Q: What chemical problem does this site pose?

A: The target, a DUF503 domain-containing protein from Youngiibacter, offers a helix studded with both positive and negative charges, next to a strand with exposed backbone. A binder must match those charges while covering the nonpolar patches between them. All structures and binding effects here are computed, with no experimental test behind them.

Q: The target sequence is: MIHTAIGRFTLRADHVNSLKEKRSIVSGLKSRVSSRFNASTCEADLMDSHKDIVIGVAVVSGSKETAMREMGRIADFIDLNGVAELISEEIEIHSF

The starting nanobody is: EVQLVESGGGLVQAGGSLRLSCVASGIDISDNRMAWYRQPPGNERDWVATIRLTILNYADSVKGRFTVSRDNAKNTLYLQMNSLEPEDTATYYCWDVIADIWGQGTLVTVSS

Predicted structure:
């Protein structure tokens, strides 16, 4: 069985006042996640907002629990990023 | 030694309610990513819900019926189960997701 965890993380950076500054934060966060975890990342929504960020993340595993645990580690890592506040997370597990 | 101990399971009629507890010892779970899983008889464990700080996620099958909460003073995680149905019959486990520590489970049986 192939199991995927998909996470949608909404962050807010109240101190950010430009799309350029936001894109730098987004690029840095995506890079840090990809370098620490075996995960695929994207900016998933709200590209025109200066302060709100939506990051999408995907992981694959042979076990539902391992997929959920790895996504939980990624979510906690995102929450501790230091430049934006994690406001919500939505995590789903899909199996083939 | 770190332990998670579930309690509060039992027999309940369909439409009824139960509140499960998961008491942690040897570890402070106040800020931890905690989850509830269930294993129906003869089936694999299924995810039920996750809590971290104030962020809650629920499986579609339990949304609107189940509520996760915690009492930090008692180092205890709760699962409030309302509108129970026979399909909810399972052994329920709590899990400290990052520490990878499981409780031994509490059995919930929902009769029609």

What verdict would you give the nanobody mutation D100I, numbering sequentially along each chain?

A: Very unfavourable; predicted binding drops sharply. In CDR3, D100 lies against target R69 and forms a salt bridge with it. Isoleucine cannot pair with that charge, which may explain why the mutant has no reliable docking position.

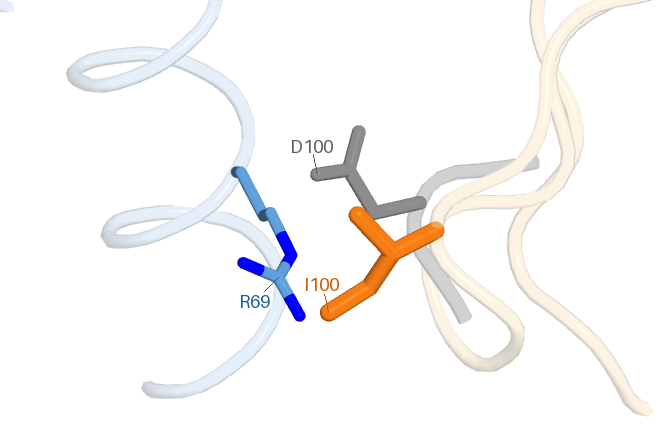
D100I laid onto the parent's pose near target R69, with the old side chain gray, the new one orange and target residues blue. These views use one predicted model apiece and draw its polar contacts as dashes; the text follows the consensus of the predictions, so the two can differ.

Q: How does D100K look?

A: Very poor; modelled binding deteriorates greatly. Lysine replaces the partner of target R69 with a like charge, presumably causing repulsion. Again no dependable pose emerges.

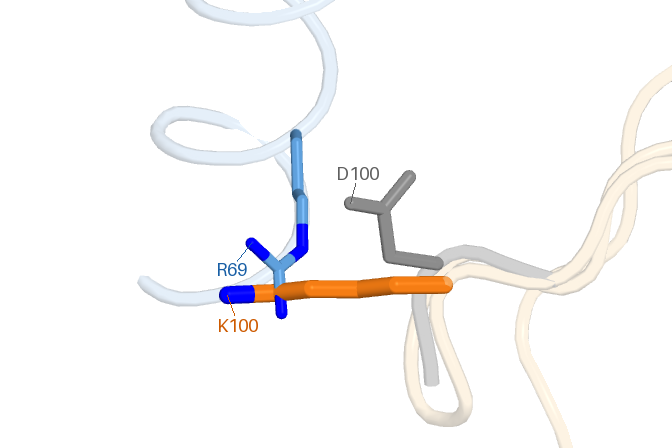
D100K laid onto the parent's pose, with target R69.

Q: Does R52M enhance binding?

A: No, it is predicted to reduce it greatly. R52, in CDR2, forms salt bridges with target D76 and D79. Methionine is long but uncharged, so it cannot replace them, and the mutant's placement becomes uncertain.

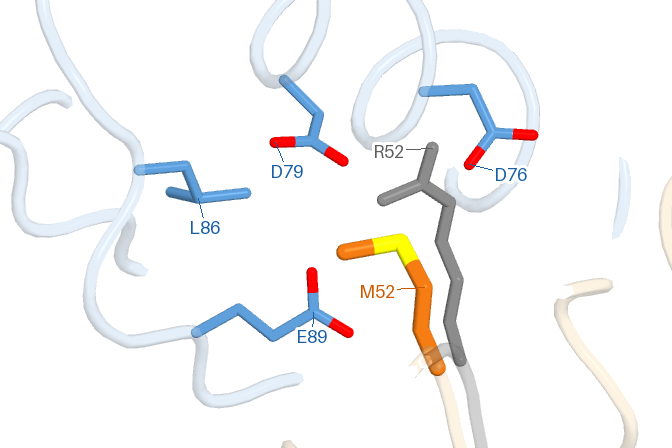
R52M with target D76, D79, L86 and E89.

Q: Would I55F bind more weakly than the parent, or more strongly?

A: Much more strongly, by prediction. In CDR2, I55 rests on target L86 and E89, while phenylalanine also covers I87 and S88. Binder N57 gains contact with target E90 and I91, including a hydrogen bond to the I91 backbone. The flat ring seems to seat the loop along the strand. This mutant becomes the parent.

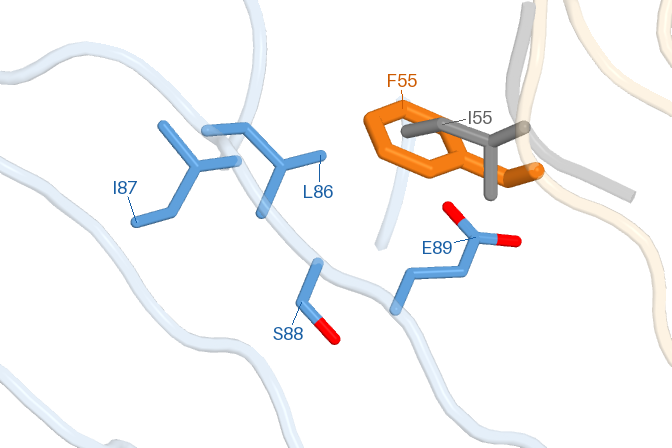
I55F with target L86, I87, S88 and E89.

Q: What is the verdict on V97L?

A: Unfavourable; computed binding goes down. V97, in CDR3, nestles against target M68 and R69, and its backbone hydrogen-bonds to R69. Leucine only grazes R69, and binder I98 loses contact with target G72. The larger side chain probably displaces the loop.

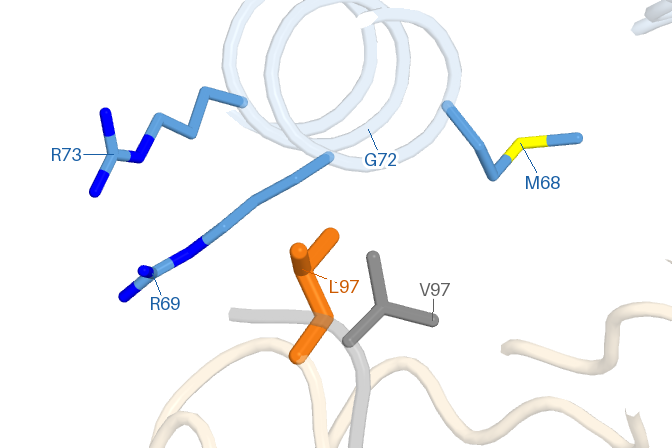
V97L with target M68, R69, G72 and R73.

Q: How does T54S look?

A: Unremarkable, with predicted binding about unchanged. Neither residue at this CDR2 position holds a lasting target contact, although binder R52 loses its packing against target D76. The parent keeps threonine.

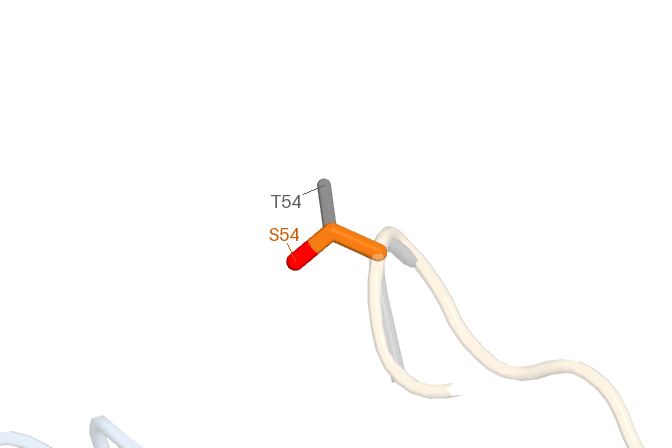
T54S, with no target residue close enough to draw.

Q: Does R52K improve binding?

A: No, modelled binding is essentially unaltered. Arginine touches target D76 and bridges to both D76 and D79, while lysine retains only the D76 salt bridge. A positive charge reaching this acidic patch appears sufficient. R52 stays.

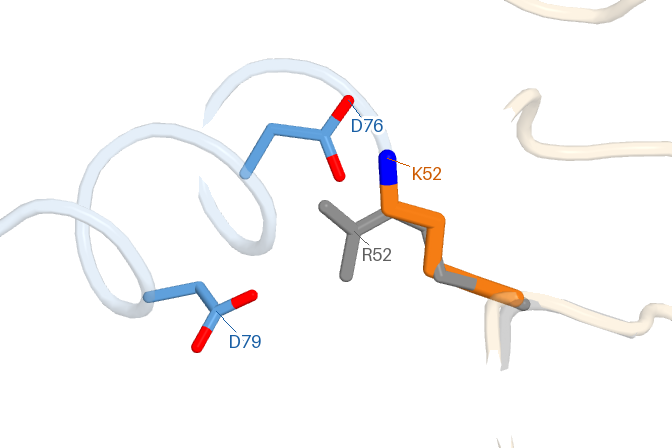
R52K with target D76 and D79.

Q: Would F55W be weaker or stronger?

A: Weaker, the prediction says. Tryptophan covers the same target stretch, L86 to E89, and adds a hydrogen bond to the I87 backbone, but binder R52 no longer packs against target D76. The bigger ring may disturb the loop, so an added bond need not pay off.

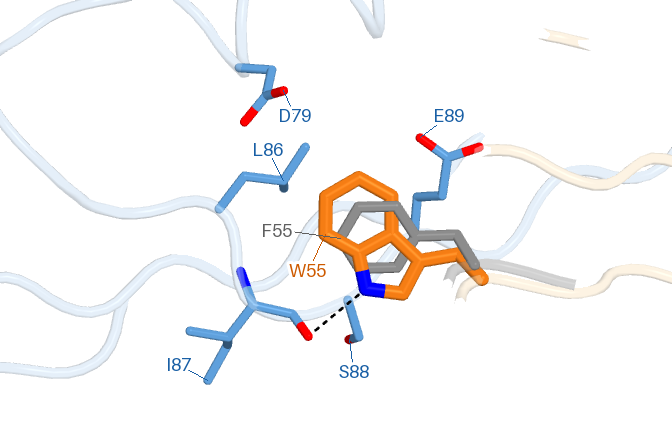
F55W with target D79, L86, I87, S88 and E89.

Q: What verdict would you give N32K?

A: Favourable; predicted binding goes up. Neither asparagine nor lysine at this CDR1 position touches the target consistently, so the contacts do not explain the gain. N32K joins I55F in the parent.

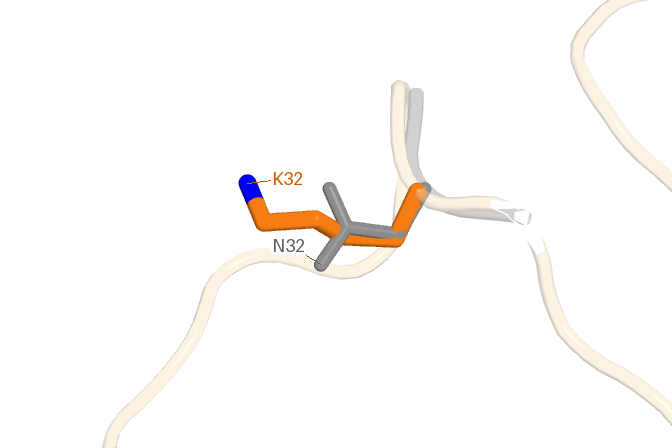
N32K, with no target residue near enough to show.

Q: How does R52G look?

A: Poor; computed binding deteriorates. Glycine gives up the salt bridges to target D76 and D79, and binder W95 loses target M68. Binder L53 now meets target D76 and L80, and binder T54 hydrogen-bonds to D79, perhaps partly making up for the missing charge.

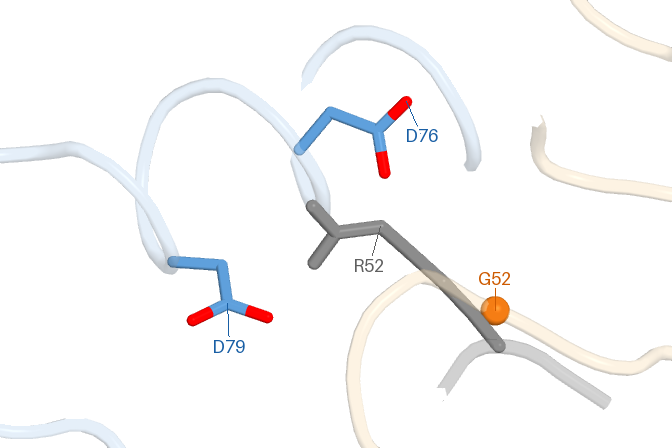
R52G with target D76 and D79.

Q: Does L53Y enhance binding?

A: No, expected binding stays about level. Leucine and tyrosine alike only brush target D79 from CDR2, so the ring finds little to hold. Binder R45 loses a backbone hydrogen bond to target K64, at no evident cost. L53 stays.

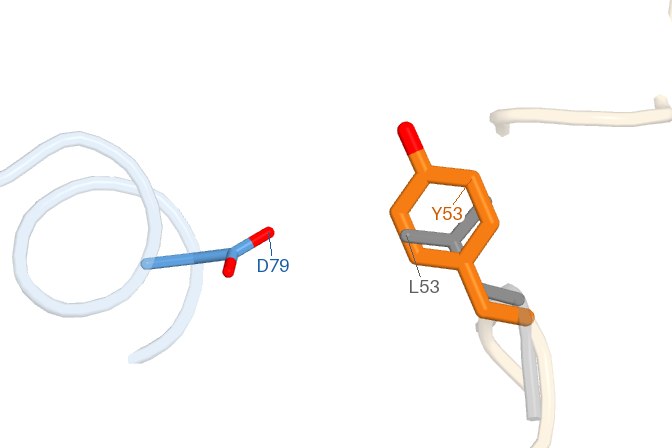
L53Y with target D79.

Q: Would D100Y bind more weakly or more strongly?

A: More weakly, in the model. Tyrosine lies against target E65 and R69 but forfeits the salt bridge. R69 also loses its contact with binder W95 and its hydrogen bond to the binder's V97 backbone. As with isoleucine and lysine, the missing negative charge is the likely cause.

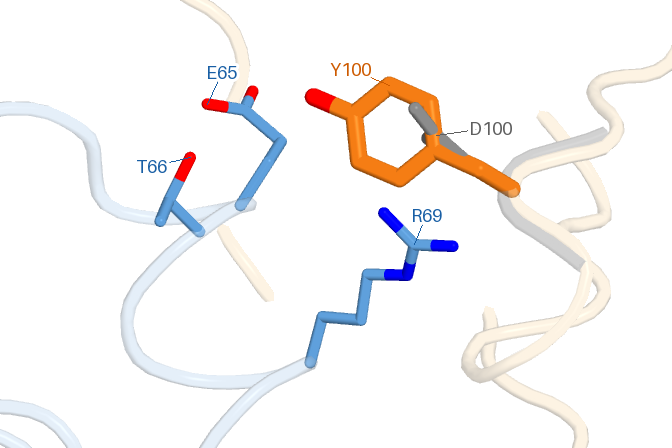
D100Y with target E65, T66 and R69.

Q: What is the verdict on W95L?

A: Favourable; modelled binding rises. W95, in CDR3, presses on target E65, M68 and R69, whereas leucine makes no persistent contact. Backbone hydrogen bonds from binder R45 to target K64 and from binder V97 to target R69 also disappear. These losses leave the gain unexplained, though relief of crowding is conceivable. W95L is carried into the parent.

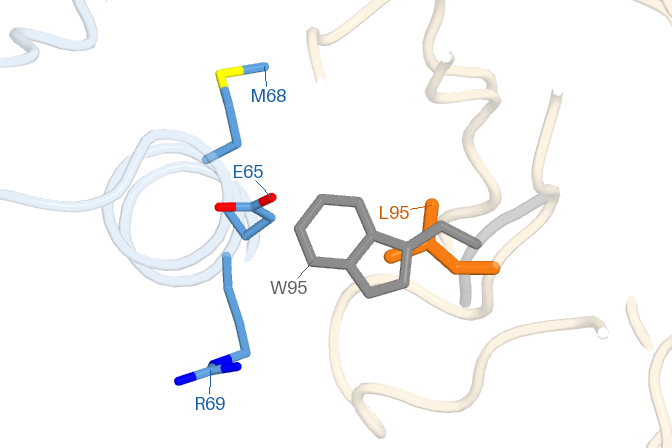
W95L with target E65, M68 and R69.

Q: How does V97F look?

A: Very poor; predicted binding falls steeply. Valine now touches just target R69, while phenylalanine adds M68 and G72 and restores the backbone hydrogen bond to R69. However, binder R45 loses its salt bridge with target E65, W102 its packing on E65, and N57 its hydrogen bond to the target's E89 backbone. The ring may act as a wedge, consistent with leucine also seeming too large.

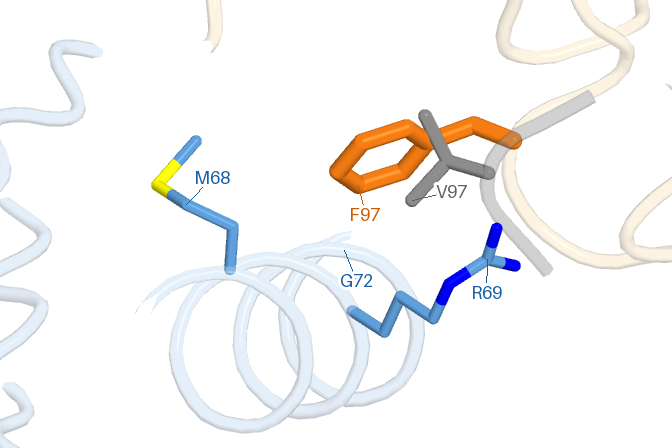
V97F with target M68, R69 and G72.

Q: Does R52H enhance binding?

A: No, it is expected to reduce it. The salt bridges to target D76 and D79 give way to glancing contacts with D76, D79 and E89. Histidine is shorter and mostly neutral, so it probably cannot stand in for arginine as lysine does.

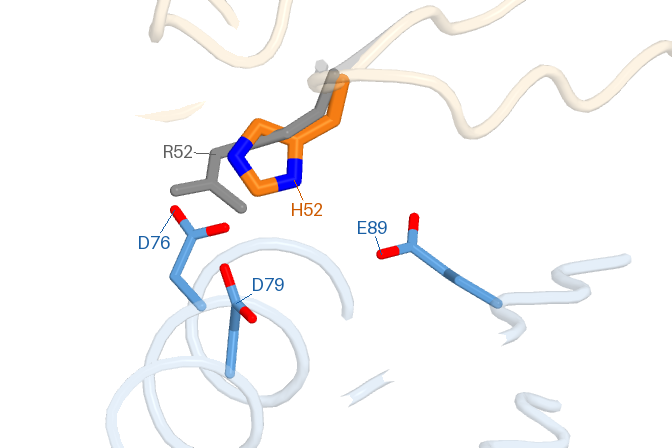
R52H with target D76, D79 and E89.

Q: Would I98W be weaker or stronger?

A: Weaker, as computed. In CDR3, I98 sits on target G72 and R73. Tryptophan keeps R73 and hydrogen-bonds to target D76, but leaves G72. Isoleucine likely fits better into the shallow spot that glycine leaves on the helix.

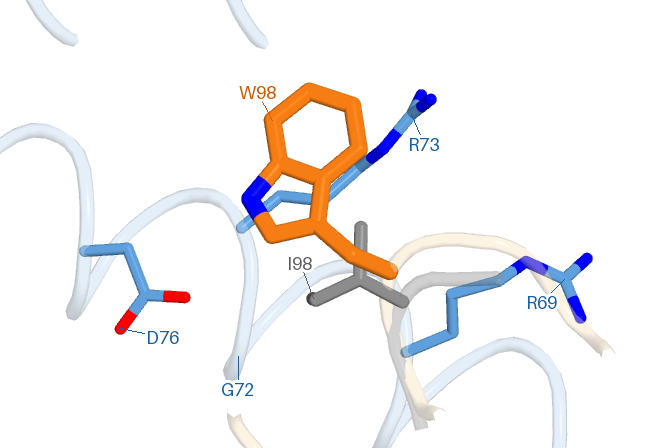
I98W with target R69, G72, R73 and D76.

Q: Which design comes out best overall?

A: N32K/I55F/W95L, which is predicted to bind far better than the start, with a confidently modelled interface. Its sequence is: EVQLVESGGGLVQAGGSLRLSCVASGIDISDKRMAWYRQPPGNERDWVATIRLTFLNYADSVKGRFTVSRDNAKNTLYLQMNSLEPEDTATYYCLDVIADIWGQGTLVTVSS

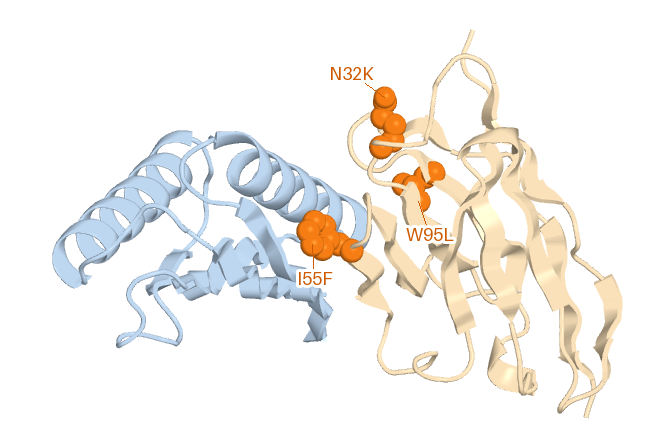
The final complex, with the target pale blue, the binder pale orange and the side chains that differ from the start as orange spheres.

Q: What does this target want from a binder?

A: The predictions favour matched charges along the helix: aspartate at binder position 100 for target R69, and arginine or lysine at 52 for the acidic patch around target D76. Binder R33 also pairs with target D76 and E89, R45 with E65, and D46 with K64, while W47 covers target M68 and I93, and Y37 and W102 rest on E65. No mutant tests those binder residues.

Along the strand, the models favour phenylalanine at binder 55, with N57 hydrogen-bonding to the target backbone. Against the helix, they prefer compact, branched side chains, valine at 97 and isoleucine at 98. Lysine at 32 and leucine at 95 are also favoured, for unclear reasons.

Avoid removing the charge at 52 or 100, enlarging 97 or 98, or putting tryptophan at 55. Extra contacts at one residue can cost others and leave predicted binding worse.